# Minibinder variants against AsnC

The target is the bacterial regulatory protein AsnC.

Target sequence: MLHSSHMSSSEVLDRLDHSLIAALRKDGRAPVAELARELGVTRTTVTKRIERLQEHGVIVGFTVQLGHDAAHDVRAICHLAIEGRTMNAAIATLRGMPAVTGLHATNGEWDLIAELTVPTLADVDHTLGRIREITGVHRSETSLLLRSVLV

Starting binder sequence: GLIAEIRYLIRKLYRMLANGDPLNDIDRTLDKLDFLMYDFNKYVKANAGSENGPELKKIHKEFYADVEDLQEKFAEAKKEYRRRFGHHHHQ

Predicted starting complex, target first:
Amino acid sequence: MLHSSHMSSSEVLDRLDHSLIAALRKDGRAPVAELARELGVTRTTVTKRIERLQEHGVIVGFTVQLGHDAAHDVRAICHLAIEGRTMNAAIATLRGMPAVTGLHATNGEWDLIAELTVPTLADVDHTLGRIREITGVHRSETSLLLRSVLV
Amino acid sequence: GLIAEIRYLIRKLYRMLANGDPLNDIDRTLDKLDFLMYDFNKYVKANAGSENGPELKKIHKEFYADVEDLQEKFAEAKKEYRRRFGHHHHQ
């Protein structure tokens, strides 16, 4: 099947693929007809390319970005130092927490960076308490993201 | 140039469909054509203000119609393949 037979061919994006991705980054809801007209290709071509980009994992999904005022969420960055033997278990626990909207492995004195998004400061405090109770977490440092500074 | 190359691939695809060439070969050739159409559109836009602009737009429109027709014929070829061999996948 086309979905399972492309082990060797999925890694090279052509200029049409790149332009399509750029257009979707700008407007993820751009109608197929608009994309086709803009790029000078058929609607069938656009649909086929998007579907293939999704199948190959180049496009993993679409999401919404909320304005600062509309979201009213509190965001925080939490650095974690975790005992190596418990790393996988700690990651599994963090992944199960709705407040954790991003989780990254890093190097240096910290092992993980967790991104938190919650409705209130009380929710941050609650989440940090739960994180500190995770087996193997022996240091944490958290910075609240008070506002965006655009450049 | 690019116009000649697009014409060549369009003719080739019509032959491949008529000959019943493997669907994967047709698909790969369509991918090449899609890419060239994108490049040609950029060329047409870059030359929209030139004396040749209207003729380039006309050629692009003609190629676009050919690509749509080829894609329709390819979709029919895929449906025919499924009809002939689709029963094996259900078992």

All structures and outcomes here are computed, so each ranking reflects a prediction and not an experiment.

Variant 1. Mutating binder aspartate 27 to glutamate and aspartate 34 to threonine gives a large predicted loss against the starting baseline. Both sit on helix 2, where Asp27 forms a salt bridge with target Lys48 and Asp34 hydrogen bonds to target Thr45. One mutation lengthens an acid and the other removes a charge, but the variant has no reliable placement on the target, and their effects cannot be separated.

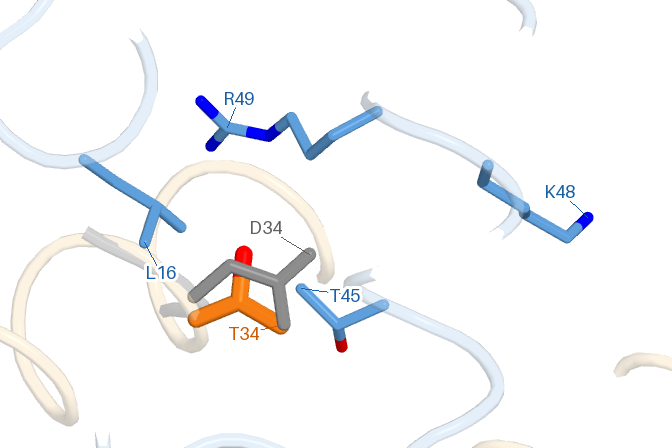
Aspartate 34 to threonine, with the old side chain in gray, the new one in orange, and target Leu16, Thr45, Lys48 and Arg49 in blue. Each close-up shows one of several predicted models, with close polar atoms joined by dashes; some don't hold up in repeat predictions, and the text doesn't count them.

Variant 2. With histidine 60 changed to arginine, the binder ranks far lower. His60, on helix 3, rests against target loop residue Gly40 and hydrogen bonds to its backbone. The longer, charged arginine may fit poorly so close to the main chain, though the modelled complex is too uncertain to show this.

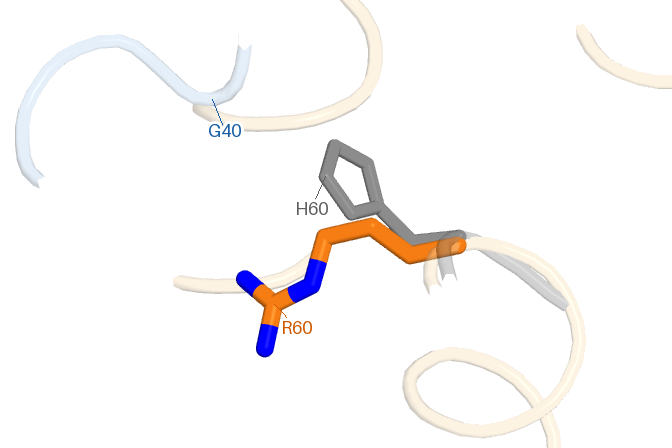
Histidine 60 to arginine, overlaid on the baseline pose beside target Gly40.

Variant 3. Computed binding drops sharply on mutating tyrosine 38 to isoleucine. From helix 2, the binder's tyrosine lies against target Arg15, Leu16, Ser19 and Leu39 and hydrogen bonds to that serine. Isoleucine is hydrophobic but lacks the ring's reach and the hydroxyl, which may be why no dependable pose emerges.

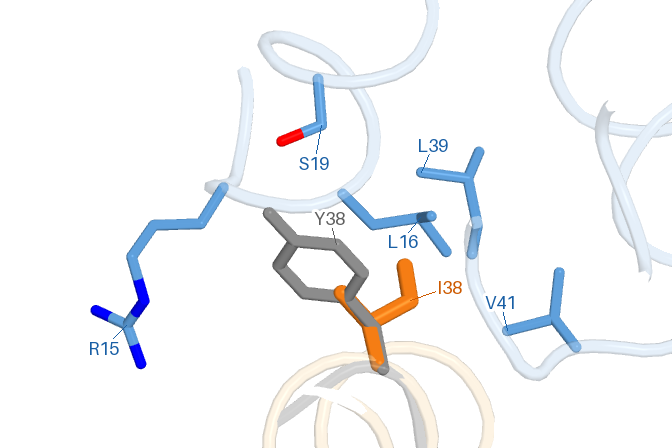
Tyrosine 38 to isoleucine, overlaid on the baseline pose among target Arg15, Leu16, Ser19 and Leu39.

Variant 4. Tyrosine 38 to glutamate is strongly disfavored by the calculation, and the binder's position is again unresolved. Glutamate can accept hydrogen bonds, but it would bring a charge next to target Leu16 and Leu39. Taken with variant 3, this suggests that neither polarity nor hydrophobicity alone replaces the tyrosine.

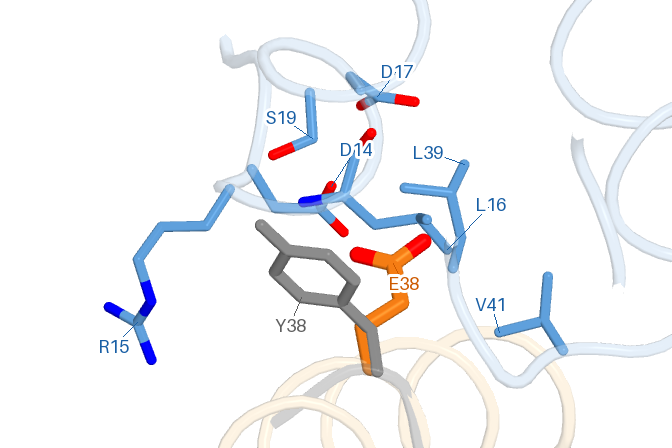
Tyrosine 38 to glutamate, overlaid on the baseline pose near target Arg15, Leu16, Ser19 and Leu39.

Variant 5. The pair aspartate 34 to tyrosine and tyrosine 64 to serine ranks far below the baseline. Binder Asp34 normally meets target Thr45, while Tyr64 on helix 3 covers the target loop from Gly40 to Thr42 and hydrogen bonds to its Val41 backbone. Crowding at the first site or lost packing at the second could be responsible, but there is no trustworthy pose to distinguish them.

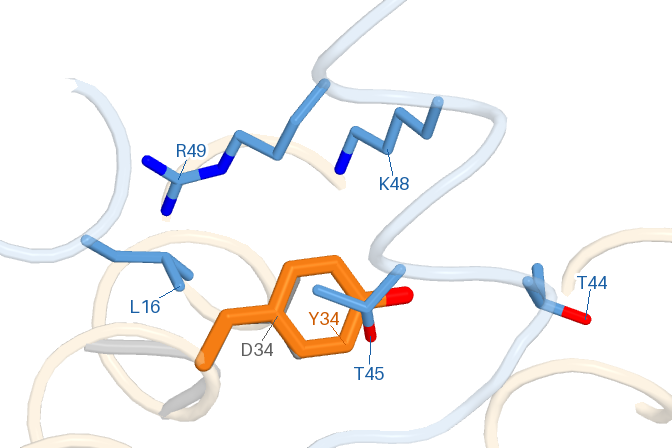
Aspartate 34 to tyrosine, overlaid on the baseline pose near target Thr44, Thr45, Lys48 and Arg49.

Variant 6. Glutamine 71 to aspartate gives a predicted gain and becomes the baseline. On binder helix 3, Gln71 hydrogen bonds to target Thr42 and Thr45. Asp71 still touches target Thr42, but bonds instead to the Thr44 side chain and the backbone of Arg43 and Thr44. A carboxylate plausibly suits this spot, since the start of a helix exposes backbone NH groups.

The pose also shifts, so the gain may not be purely local. Binder Asp34 picks up contacts with target Val41 and Thr42. Binder Asp31 loses its hydrogen bond to target Arg49 and its salt bridge to Arg52, and binder His60 loses its hydrogen bond to target Gly40.

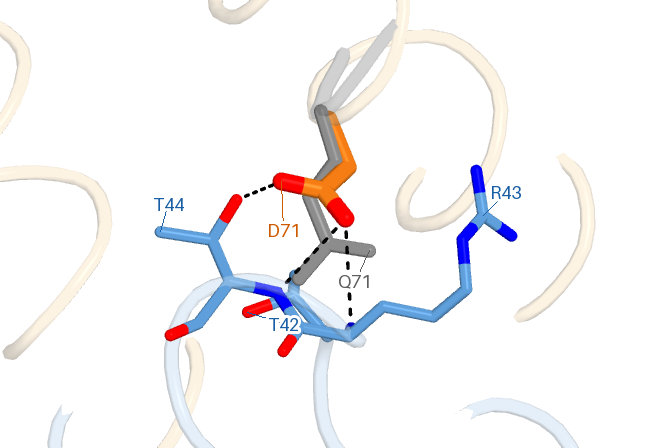
Glutamine 71 to aspartate beside target Thr42, Arg43 and Thr44, with the previous binder overlaid on the new pose.

Variant 7. Mutating tyrosine 38 to leucine and aspartate 71 to leucine sends computed binding steeply down. The binder gives up both the ring that meets target Arg15, Leu16, Ser19 and Leu39 and the acid that bonds to target Arg43 and Thr44. Leucine side chains cannot hydrogen bond at either site, and the variant is not placed with any certainty. The loss fits the earlier results at position 38, though either mutation could contribute.

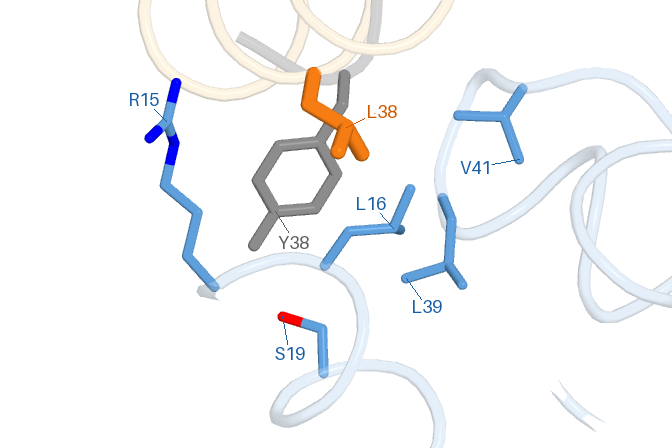
Tyrosine 38 to leucine, overlaid on the baseline pose among target Arg15, Leu16, Ser19 and Leu39.

Variant 8. Phenylalanine 35 to valine ranks higher and is carried forward along with Asp71. In the previous baseline, this helix 2 phenylalanine touches only target Asp14, whereas valine meets both Asp14 and Arg15. The smaller side chain may let the helix settle more comfortably, and the pose does move. Binder Asp27 gains a salt bridge to target Arg52, and binder Asp31 engages target Arg49 through both its charge and its own backbone. Binder Asp34 lets go of target Val41 and Thr42.

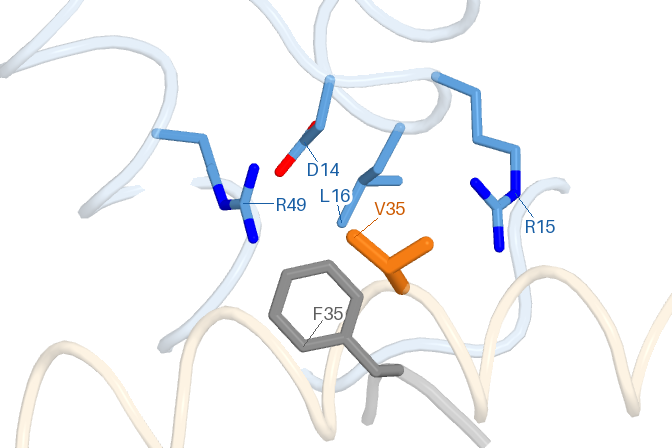
Phenylalanine 35 to valine near target Asp14, Arg15, Leu16 and Arg49.

Variant 9. A large predicted loss follows from aspartate 31 to isoleucine together with aspartate 34 to glycine. In the baseline, both binder acids form salt bridges with target Lys48 and Arg49, and Asp31 also reaches target Arg52. The mutations remove these charges opposite a basic patch, and glycine may also loosen helix 2. Either effect is plausible, but the variant yields no reliable complex and neither mutation is tested alone.

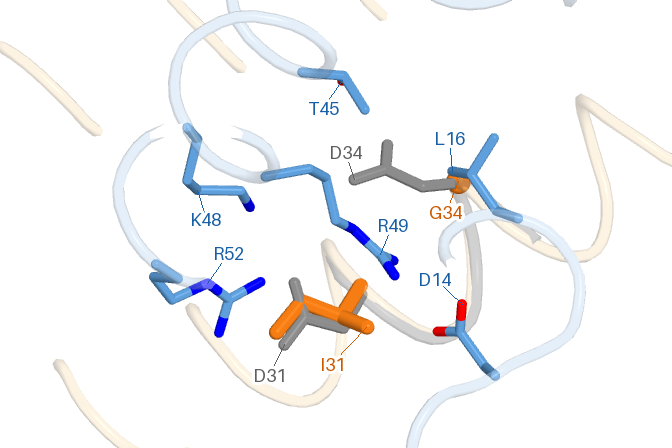
Aspartate 31 to isoleucine and aspartate 34 to glycine, overlaid on the baseline pose facing target Thr45, Lys48, Arg49 and Arg52.

Variant 10. The calculation strongly disfavors aspartate 34 to threonine combined with valine 35 to tryptophan. Threonine cannot keep the salt bridges from binder Asp34 to target Lys48 and Arg49, and tryptophan may be too bulky where Val35 meets target Asp14 and Arg15. The new contacts are uncertain. As in variant 1, the threonine arrives with another mutation, so its own cost is unknown.

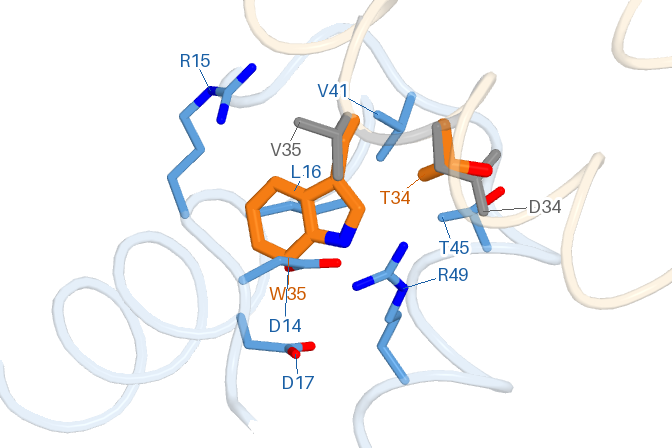
Aspartate 34 to threonine and valine 35 to tryptophan, overlaid on the baseline pose near target Asp14, Arg15, Thr45 and Arg49.

Variant 11. On its own, tyrosine 64 to serine ranks lower than the baseline. The binder's ring lies against target Val41 and Thr42, while serine only grazes Thr42, so lost packing is the likely cause. The drop is milder than in variant 5, which hints that the tyrosine at position 34 added to that loss, although the baselines differ.

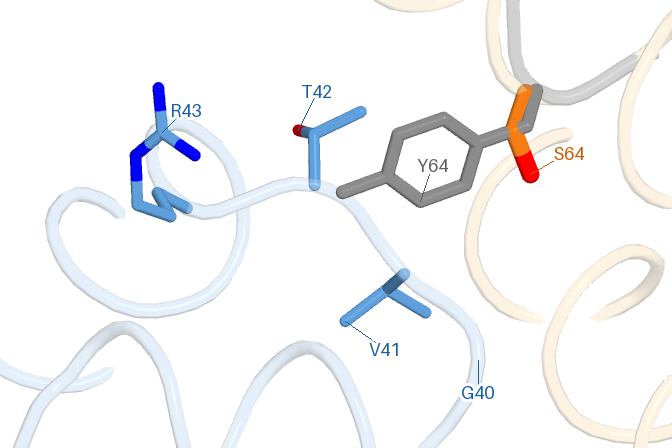
Tyrosine 64 to serine beside target Gly40, Val41, Thr42 and Arg43.

Variant 12. Computed binding goes up with tyrosine 64 to leucine and aspartate 71 to glutamine, and both enter the baseline. Binder Leu64 keeps the contact with target Val41 but not Thr42, suggesting that a nonpolar side chain of moderate size is enough here. The restored Gln71 touches target Thr42 and Thr44 and hydrogen bonds to Thr42 and Thr45, whereas the outgoing aspartate by now bonds only to Thr42. Neither mutation can take the credit alone, particularly as the reverse change at position 71 is favored in variant 6.

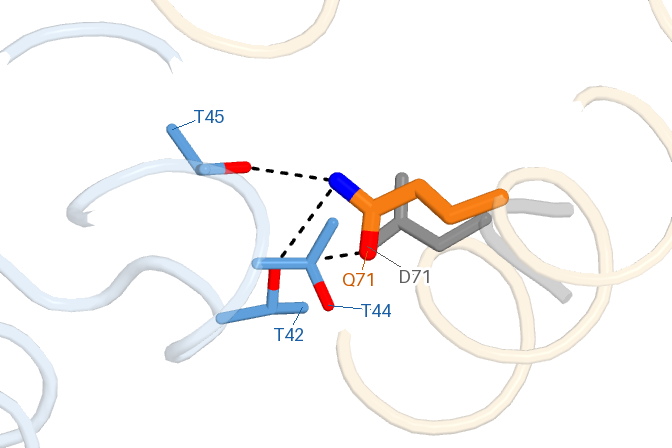
Aspartate 71 to glutamine beside target Thr42, Thr44 and Thr45.

Variant 13. Asparagine 41 to methionine produces a large predicted loss. From binder helix 2, both side chains touch target Leu39 and Gly40, but only asparagine hydrogen bonds to the backbone of target Glu38. Its amide probably satisfies an exposed carbonyl at the end of that target helix, a job that nonpolar contact cannot do.

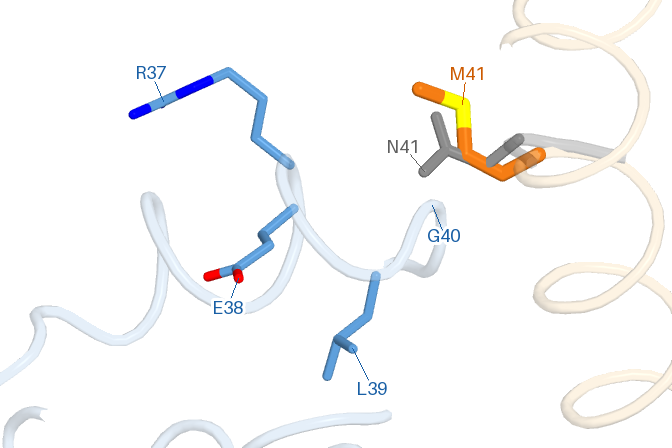
Asparagine 41 to methionine near target Arg37, Glu38, Leu39 and Gly40.

Variant 14. Lysine 45 to arginine leaves the ranking essentially unchanged, so the baseline keeps lysine. Binder Lys45, on helix 2, hydrogen bonds to the backbone of target Glu38. Arginine leans against that glutamate and bonds to the backbone of target Arg37, apparently an even trade between two long, basic donors.

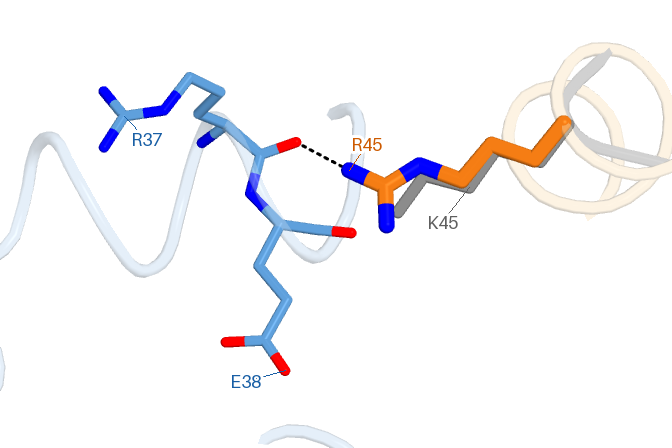
Lysine 45 to arginine beside target Arg37 and Glu38.

Variant 15. With aspartate 34 mutated to serine, computed binding stays about level, and the mutation is not kept. The binder's serine retains the hydrogen bond to target Thr45 but loses the salt bridges to target Lys48 and Arg49. The charge at position 34 therefore looks dispensable in this baseline. The loss in variant 9 may owe more to replacing binder Asp31, or to glycine's flexibility and lack of a hydrogen-bonding side chain.

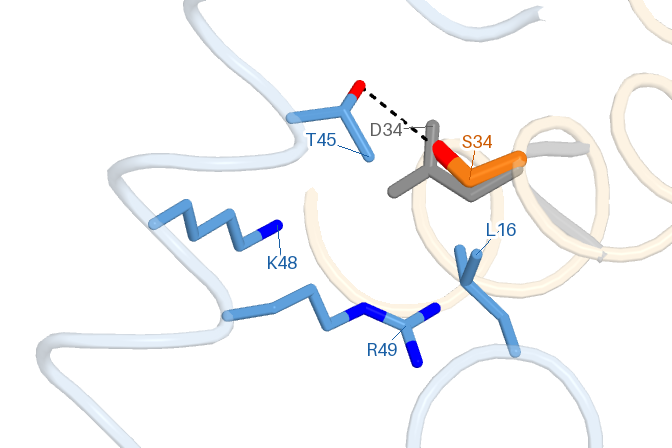
Aspartate 34 to serine near target Leu16, Thr45, Lys48 and Arg49.

The best design overall is variant 12, which ranks far above the start and has a confidently predicted interface. Its net mutations are phenylalanine 35 to valine and tyrosine 64 to leucine, since position 71 returns to glutamine.

Final binder sequence: GLIAEIRYLIRKLYRMLANGDPLNDIDRTLDKLDVLMYDFNKYVKANAGSENGPELKKIHKEFLADVEDLQEKFAEAKKEYRRRFGHHHHQ

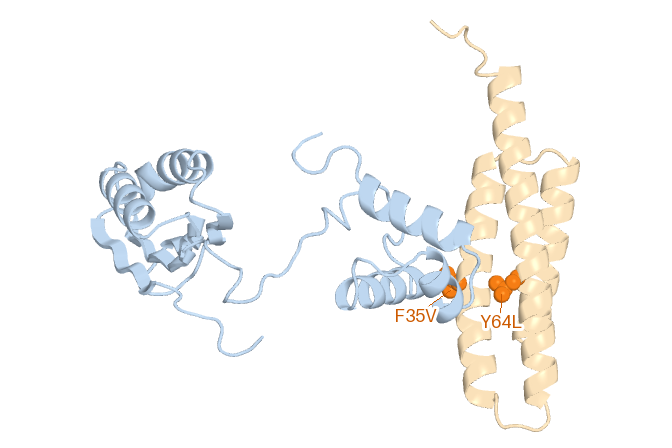
The whole final complex, with the target in pale blue, the binder in pale orange, and the side chains that differ from the start as orange spheres.

Against AsnC, the predictions favor a binder whose helix 2 sets Tyr38 against target Arg15, Leu16, Ser19 and Leu39, with the Asn41 amide bonding to the target's Glu38 backbone. The best design also keeps acids opposite basic residues: Asp31 faces target Lys48, Arg49 and Arg52, and the untested Asp39 faces target Arg15. Binder position 35 does better with compact valine than with phenylalanine, position 34 accepts aspartate or serine as a partner for target Thr45, and position 45 accepts lysine or arginine.

On helix 3, the calculations favor His60 beside target Gly40 and a side chain at position 64 large enough to reach target Val41, such as leucine. Position 71 appears to want a hydrogen-bonding group near target Thr42, with glutamine and aspartate each featuring in a predicted gain.

The substitutions to avoid, by these predictions, are isoleucine or glutamate at binder position 38, methionine at 41, arginine at 60 and serine at 64. Glutamate at 27, isoleucine at 31, threonine, tyrosine or glycine at 34, tryptophan at 35, and leucine at 38 or 71 occur only in strongly disfavored pairs, so their individual effects remain uncertain.